# Antibody Fv replacements at the interface with NsrR

The target was the bacterial nitrite-sensitive transcriptional repressor NsrR.

Target sequence: MYLTQHTDYGLRVLIYTAINDDALVNISTIAVTYGISKSHLMKVVTALVKGGFLHSVRGKGGGLRLAAPPDRINIGSVVRHLEPMQLVECMGENNECLITPSCRLTGILGGAMKSFFTYLDGFTLQDLLNKPTYDLLYEPRIPIAVQ

Starting Fv, with each chain numbered sequentially: VH: DVQLQESGPSLVKPSQTLSLTCSVTGDFHRWRFWSWIRKFPGNRLEYMGYVEKSGSPYYNPSLKSRISITRDTSKNQYYLDLNSVTTEDTATYYCANDAGSYWGQGTLVTVSA VL: DIVLTQSPATLSVTPGNSVSLSCRASQSIDGHLHWYQQKSHESPRLLIKAASKRLSGIPSRFSGSGSGTDFTLSINSVETEDFGMYFCQQSNTDIDTFGGGTKLEIK

Backbone model:
Amino acid sequence: MYLTQHTDYGLRVLIYTAINDDALVNISTIAVTYGISKSHLMKVVTALVKGGFLHSVRGKGGGLRLAAPPDRINIGSVVRHLEPMQLVECMGENNECLITPSCRLTGILGGAMKSFFTYLDGFTLQDLLNKPTYDLLYEPRIPIAVQ
Amino acid sequence: DVQLQESGPSLVKPSQTLSLTCSVTGDFHRWRFWSWIRKFPGNRLEYMGYVEKSGSPYYNPSLKSRISITRDTSKNQYYLDLNSVTTEDTATYYCANDAGSYWGQGTLVTVSA
Amino acid sequence: DIVLTQSPATLSVTPGNSVSLSCRASQSIDGHLHWYQQKSHESPRLLIKAASKRLSGIPSRFSGSGSGTDFTLSINSVETEDFGMYFCQQSNTDIDTFGGGTKLEIK
């Protein structure tokens, strides 16, 4: 099992935005920092805003900020929002598996998926913010006080 | 402007505790990590450790039993205590912050009988 | 511990010429490499972060490159104000390490 690129980029956007919380964050800057296409990040950002994890401010001088403090952004919730929830055909809406009503495979895989998210639910975005990541991603901003 | 200034003794006897203060002017509360670095004779730099916003310290393992880094947000200061010093602790001590963007001017501390 | 090896130890150059300074890590540090300049009787000054990101106010003649274990600081058309010590620093771990430095001096 692996996370999609969409979910990976979503988590990266949240990390960058959390670290640079002293100003609105520009999507183009995130794209350059991670070497990711801006068009792909726009889709991810749209999903994160829709999920209530980010706020987007329009216009010149606009940008992104977290919708809640990092210690209140649950990693399991983010992954559930961004990641497809189907492991096998039997779990999807277009199920053509002949044994679905009594299929133990669906139950076993459902249990494994529940265990996966139970583990992730023990973490917040704050848990991903450490000094190595901060040193890498923080854009020093030193506004001289305007009198 | 943001400025960092180290203060404390310039001469410390072996086996004593070296205590330094970093005083910060400017926006102390927005910083996340408060660090101490030292430069030995011969231009070797050593990262000593830091304290994070929560108050949790992280120390260079070579110093772990001897070092303490703490902060006082009400005074805009953070501190270095290094116990049981030897002549090999003679160095210029710097405080630094904000991913290495700000450094104090440094203070030379000589450990000598 | 991650060891950073800087070379050469001393680099003599005539102003106007270009130079490259090397920093090699004992294991991969991805892009967690930063470059500092330190002039005599001054504090270190951060030039380049994250291998290649030049800080605001740093002249465009400075550039950084590399990833993994091999990193380079380039100074195009060295000026007299550039002479001094240059250090690399890794931040891939909570406790950083520094290279031994390269002294850039006038030829």
């Amino acid at each position: 099992m692996y996370l999609t690129q969409h979910t990976d980029y979503g988590l990266r956007v949240l990390i960058y935005t959390a670290i640079n919380d002293d100003a609105l964050v520009n999507i183009s800057t995130i794209a350059v920092t991670y070497g990711i296409s801006k068009s792909h990040l726009m889709k991810v950002v749209t999903a994160l805003v829709k999920g209530g994890f980010l706020h987007s401010v329009r216009g010149k001088g606009g940008g992104l900020r977290l919708a809640a403090p990092p210690d209140r952004i649950n990693i399991g919730s983010v992954v559930r929002h961004l990641e497809p929830m189907q492991l096998v055909e039997c779990m999807g809406e277009n199920n053509e598996c002949l044994i679905t009503p009594s299929c133990r495979l669906t139950g076993i895989l459902g249990g494994a998926m529940k265990s996966f998210f139970t583990y992730l639910d023990g973490f917040t975005l704050q848990d991903l913010l450490n000094k190595p990541t901060y040193d890498l991603l923080y854009e020093p901003r030193i506004p001289i006080a305007v009198q | 402007d943001v400025q960092l200034q180290e203060s404390g003794p310039s001469l410390v006897k072996p086996s004593q505790t070296l205590s330094l203060t970093c005083s910060v002017t400017g926006d102390f509360h927005r910083w996340r990590f408060w660090s101490w670095i030292r430069k030995f004779p011969g231009n070797r730099l050593e990262y000593m450790g830091y304290v994070e916003k929560s108050g949790s310290p992280y120390y260079n393992p070579s110093l772990k039993s001897r070092i303490s880094i703490t902060r006082d947000t009400s005074k805009n200061q953070y501190y270095l205590d290094l116990n049981s010093v030897t002549t090999e602790d003679t160095a210029t001590y710097y405080c630094a912050n904000d991913a290495g963007s700000y450094w104090g001017q440094g203070t030379l501390v000589t450990v000598s009988a | 511990d991650i060891v950073l090896t800087q070379s050469p130890a001393t680099l003599s150059v005539t102003p106007g010429n270009s130079v490259s300074l090397s920093c090699r890590a004992s294991q991969s540090i991805d892009g967690h490499l930063h470059w500092y300049q330190q002039k005599s009787h001054e504090s270190p000054r951060l030039l380049i972060k994250a291998a290649s990101k030049r800080l605001s106010g740093i002249p465009s003649r400075f550039s950084g490159s590399g990833s993994g274990t091999d990193f380079t600081l380039s100074i195009n058309s060295v000026e007299t104000e550039d002479f001094g010590m240059y250090f690399c620093q890794q931040s891939n771990t909570d406790i950083d390490t520094f290279g031994g430095g390269t002294k850039l001096e006038i030829k």

All structures and changes in binding were predicted, not measured.

## CDR-H1 and the surface around target Tyr134

The combination of heavy R32Y, light H32M and light K49S was predicted to be highly damaging. Heavy Arg32 had paired with target Asp21, bonded to the Ala18 backbone and rested against Tyr134. Light His32 had contacted target Pro132 and Leu136, and light Lys49 had hydrogen-bonded to the backbone of Asp135, Leu136 and Tyr138. The variant could not be placed reliably, and no single replacement could be blamed.

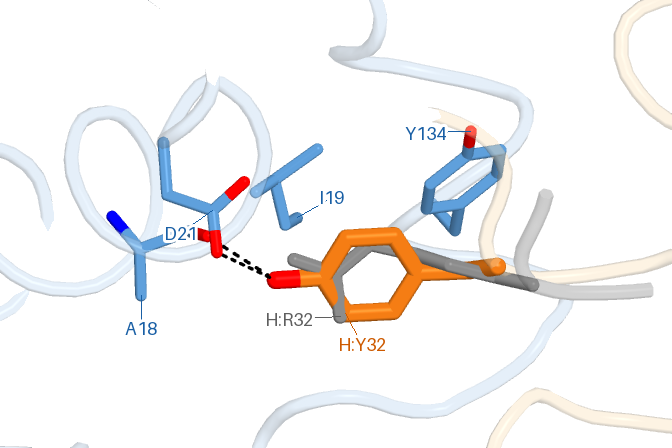
Heavy R32Y, with the old side chain gray, the new one orange, and target Ala18, Ile19, Asp21 and Tyr134 blue. Throughout, dashed lines are the polar contacts of just the one model drawn; the text follows the consensus of the predictions, so the two can differ.

Heavy R32P alone was favored by the calculation and became the baseline. Proline gave up arginine's polar contacts but stayed against target Tyr134. Meanwhile heavy Phe33 reached target Asn130, heavy Asn97 bonded to Tyr134, and heavy Asp98 formed a salt bridge with Lys131. The rigid ring may have shaped the loop so that nearby residues fitted better.

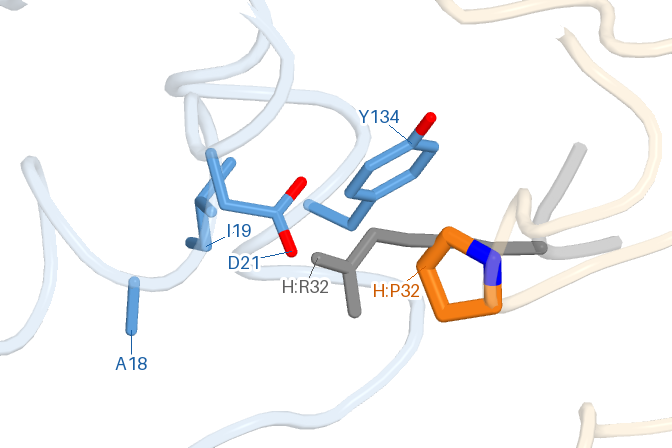
Heavy R32P beside target Ala18, Ile19, Asp21 and Tyr134.

The calculation disfavored heavy P32A with light T93L. Alanine only grazed target Tyr134, and leucine lost threonine's faint contact with target Pro132. The heavy Asn97 hydrogen bond and Asp98 salt bridge also disappeared, consistent with an organizing role for proline, although its effect was not isolated.

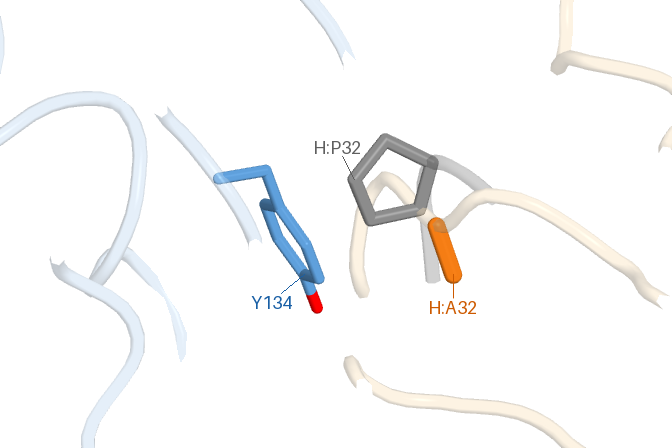
Heavy P32A beside target Tyr134.

Heavy S35D was predicted to be damaging. Aspartate turned a marginal contact with target Lys131 into a salt bridge, but heavy Asn97 lost its bond to Tyr134 and heavy Ala99 left Asp135. With heavy Asp98 already serving that lysine, another carboxylate may have cost more to bury than it returned.

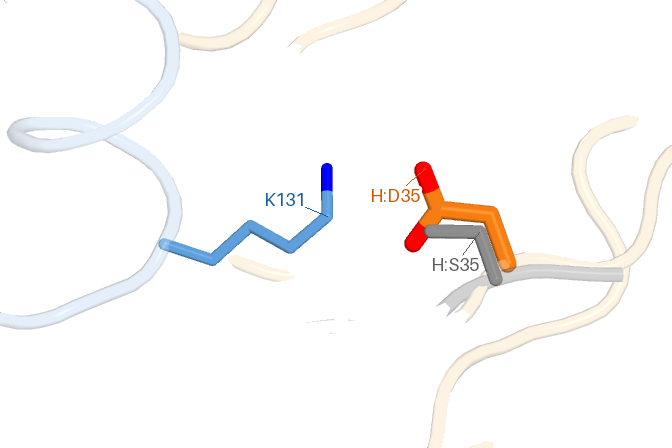
Heavy S35D beside target Lys131.

Together, heavy F33L, light K49F and light L55I were strongly disfavored. Heavy Phe33 had covered target Asn130, Lys131 and Tyr134, light Lys49 had bonded to the Asp135 and Tyr138 backbone, and light Leu55 had touched Pro140. No dependable binding arrangement emerged. Phenylalanine cannot donate lysine's hydrogen bonds, which offers one possible explanation.

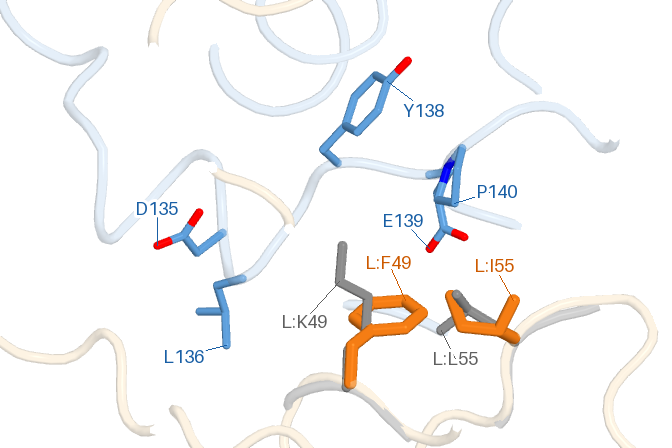
Light K49F and L55I, laid onto the baseline pose, near target Asp135, Leu136, Tyr138, Glu139 and Pro140.

## The light-chain loops and heavy position 33

Light N92Y with light D96S was predicted to be advantageous, and both were carried forward. Light position 92 only brushed target Pro132 before and after. Light Asp96 had sat close to the similarly charged target Asp135, so neutral serine plausibly relieved repulsion, though it was not tested alone.

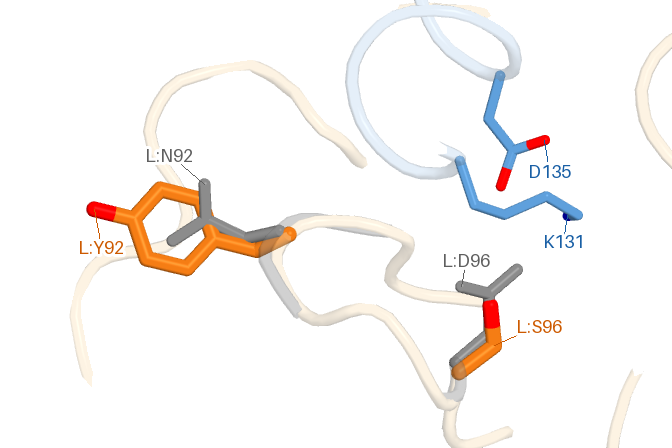
Light D96S and N92Y, with target Lys131 and Asp135.

The calculation favored heavy D27N, heavy F33Y and light Y92T, which together formed the new baseline. Heavy Tyr33 kept phenylalanine's packing and added hydrogen bonds to the backbone of target Asn130 and Lys131. Heavy Asn27 gained a faint contact with target Ile142, while light Thr92 still skimmed Pro132. The added hydroxyl was the most evident chemical gain, but the credit belonged to the set.

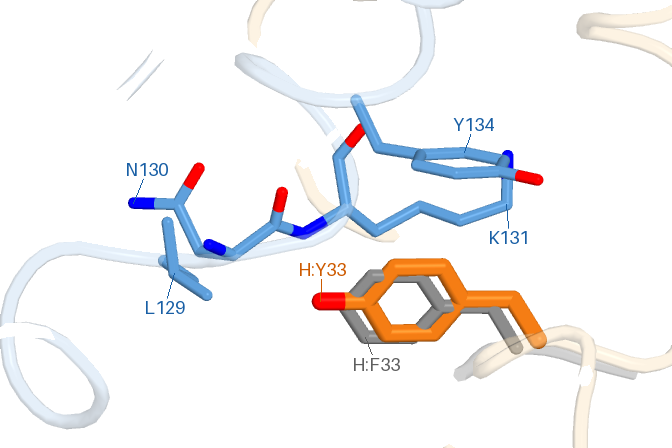
Heavy F33Y beside target Leu129, Asn130, Lys131 and Tyr134.

Heavy Y33S, G100I and Y102V were predicted to be severely damaging. Heavy Ser33 scarcely reached target Lys131. Heavy Val102 lost tyrosine's packing against target Pro140, Ile142 and Ile144, along with its bond to the Ile142 backbone. Heavy Ile100 settled against target Tyr138, but the Fv shifted and the heavy N-terminus lost contacts with the target's C-terminal tail. The smaller side chains probably could not fill the space left by the rings.

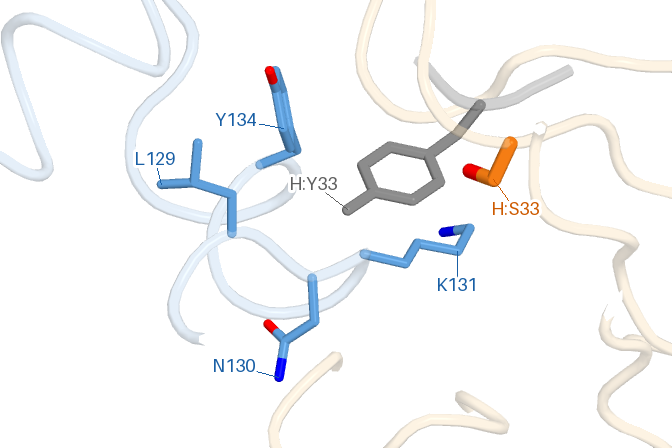
Heavy Y33S beside target Leu129, Asn130, Lys131 and Tyr134.

Light I29V was predicted to be tolerated, with essentially no change, and was not retained. Neither side chain made lasting contact with the target. A salt bridge appeared between heavy Arg30 and target Asp21 without evident benefit.

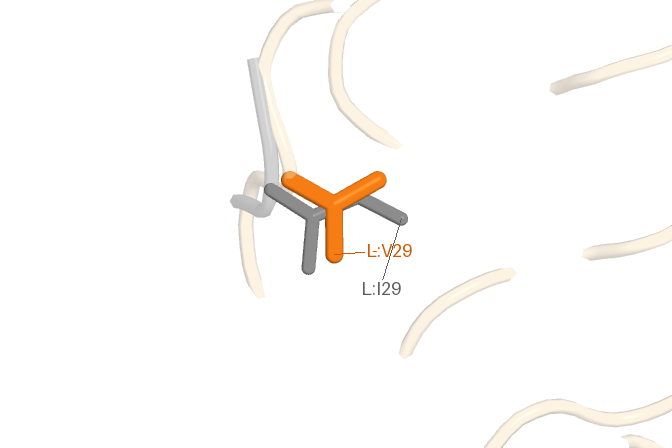
Light I29V, with no target residue close enough to be drawn.

Heavy P32L with heavy Y33L was strongly disfavored by the calculation. Heavy Leu32 lost contact with target Tyr134, and heavy Leu33 held only Lys131, without the backbone hydrogen bonds. Heavy Trp31 moved against Tyr134, but contacts with the tail were lost. Hydrophobicity alone apparently did not substitute for the shape and polarity of the original pair.

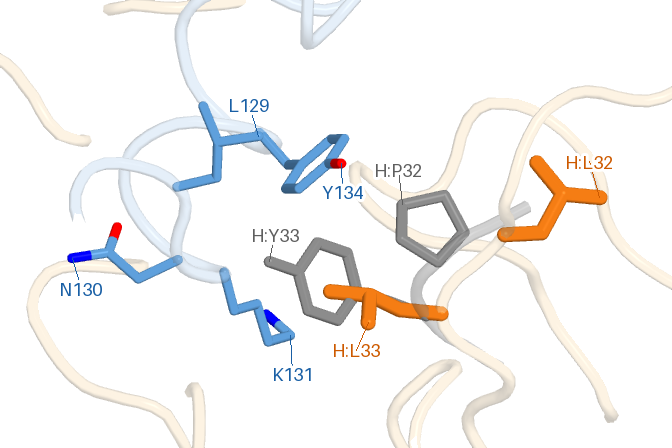
Heavy Y33L and P32L near target Leu129, Asn130, Lys131 and Tyr134.

## Around target Lys131, Asp135 and the tail

For light S91G, the prediction was neutral, and the baseline stood. Serine had rested against target Asp135, whereas glycine merely brushed Pro132. Light His34 took up contact with Asp135 and heavy Gln105 bonded to target Gln147, perhaps offsetting the loss.

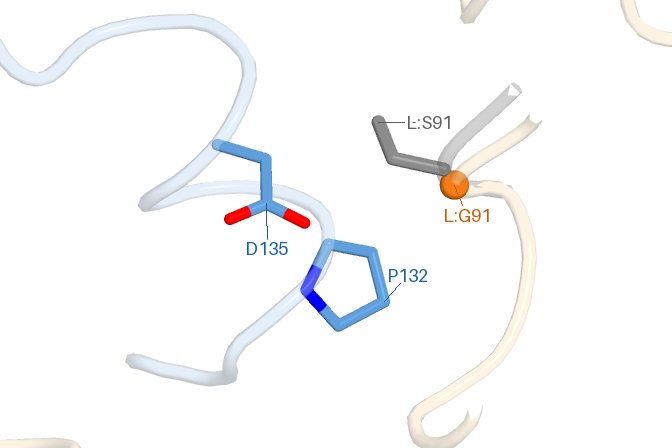
Light S91G near target Pro132 and Asp135.

Heavy Y33A with heavy Y50R was predicted to be very damaging. Both tyrosines had lain against target Lys131, and the variant had no reliably modelled position. Stripping away these rings while introducing a positive charge near the lysine probably made the site inhospitable.

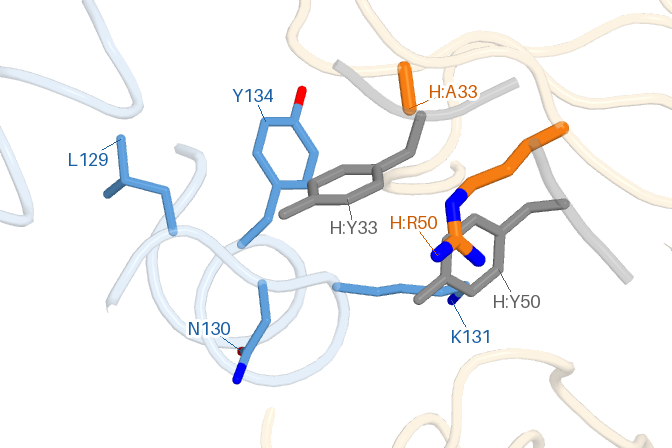
Heavy Y33A and Y50R near target Leu129, Asn130, Lys131 and Tyr134.

The calculation also strongly disfavored heavy Y50D with light L55I. Heavy Asp50 exchanged aromatic packing for a salt bridge to target Lys131, and light Ile55 engaged Pro140 and Ile142, where leucine had only grazed Pro140. Despite these local gains, the Fv moved and the heavy N-terminus lost tail contacts. As at heavy position 35, a new salt bridge did not ensure a better prediction.

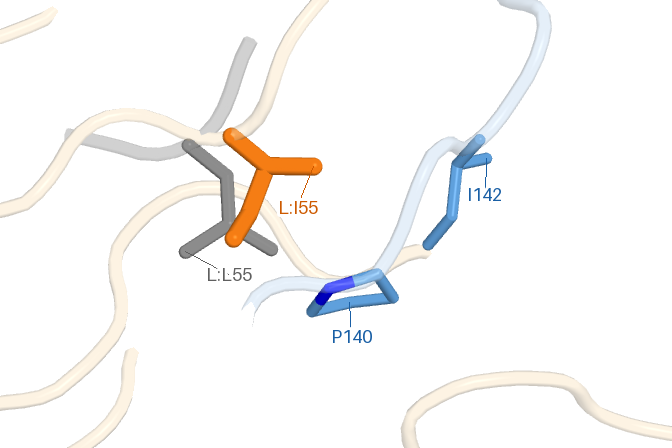
Light L55I beside target Pro140 and Ile142.

Reverting with heavy N27D, P32R and Y33F was predicted to be highly damaging. Heavy Arg32 regained its bonds to target Ala18 and Asp21, but heavy Phe33 lacked tyrosine's hydrogen bonds and heavy Asp27 no longer reached target Ile142. The Fv shifted and again lost tail contacts, supporting the earlier heavy-chain replacements as a group.

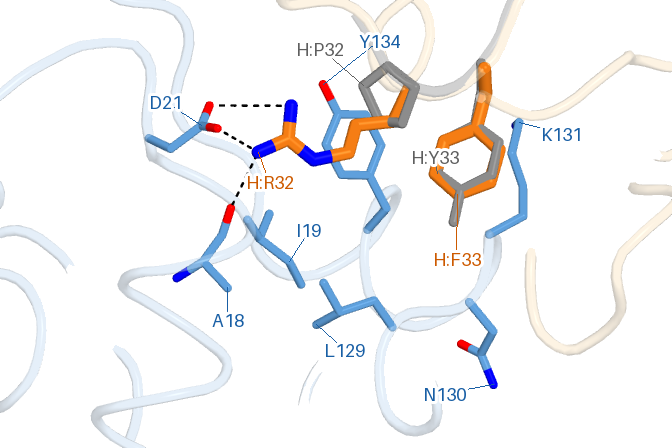
Heavy Y33F and P32R near target Ala18, Asp21, Asn130, Lys131 and Tyr134.

Heavy N97T was disfavored by the calculation. Asparagine had hydrogen-bonded to target Tyr134, while the shorter, branched threonine made no stable target contact, presumably for lack of reach. Heavy Asp98 gained contacts with target Tyr138, but heavy Asp1 and Val2 lost contacts with the tail.

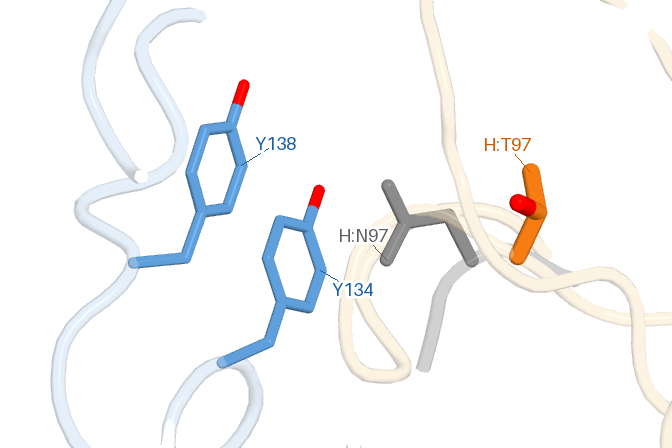
Heavy N97T near target Tyr134 and Tyr138.

## The interface as a whole

The best design carried heavy D27N, R32P and F33Y with light N92T and D96S. It was favored over the starting Fv by a wide margin, and its interface was modelled with confidence.

Final sequence: VH: DVQLQESGPSLVKPSQTLSLTCSVTGNFHRWPYWSWIRKFPGNRLEYMGYVEKSGSPYYNPSLKSRISITRDTSKNQYYLDLNSVTTEDTATYYCANDAGSYWGQGTLVTVSA VL: DIVLTQSPATLSVTPGNSVSLSCRASQSIDGHLHWYQQKSHESPRLLIKAASKRLSGIPSRFSGSGSGTDFTLSINSVETEDFGMYFCQQSTTDISTFGGGTKLEIK

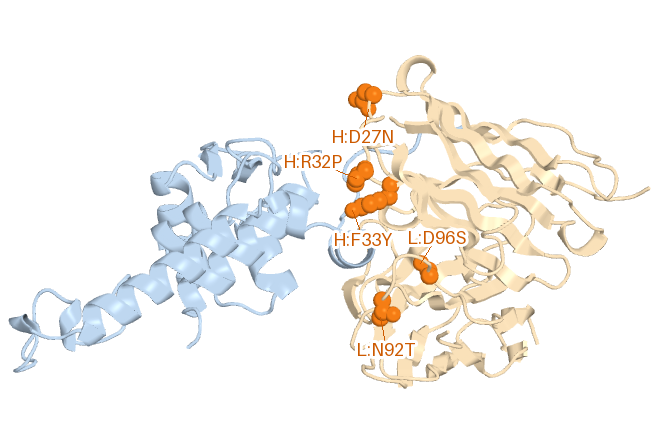
The final complex, with the target pale blue, the Fv pale orange and side chains that differ from the start as orange spheres.

The predictions favored a binder built around target Lys131 and Tyr134. Compact, rigid proline suited heavy position 32, and tyrosine at heavy 33 supplied both aromatic packing and backbone hydrogen bonds. Heavy Tyr47, Tyr50 and Asp98 surrounded the lysine, while heavy Asn97 bonded to Tyr134.

Along the target's following stretch, the favored design kept light Lys49 as a donor to the backbone, light Lys53 opposite Glu139, and heavy Tyr102 against Pro140, Ile142 and Ile144. Heavy Val2 made backbone hydrogen bonds with target Pro143 and Ala145. Several of these positions were altered only in combination or not at all, so their individual importance remained inferred.

The calculations argued against smaller, nonaromatic residues at heavy 33, added charges at heavy 35 or 50, and probably an acid at light 96 beside target Asp135. Light 29 and 91 tolerated the smaller residues tried. New salt bridges were not predicted to pay when existing contacts with Tyr134 or the tail were lost.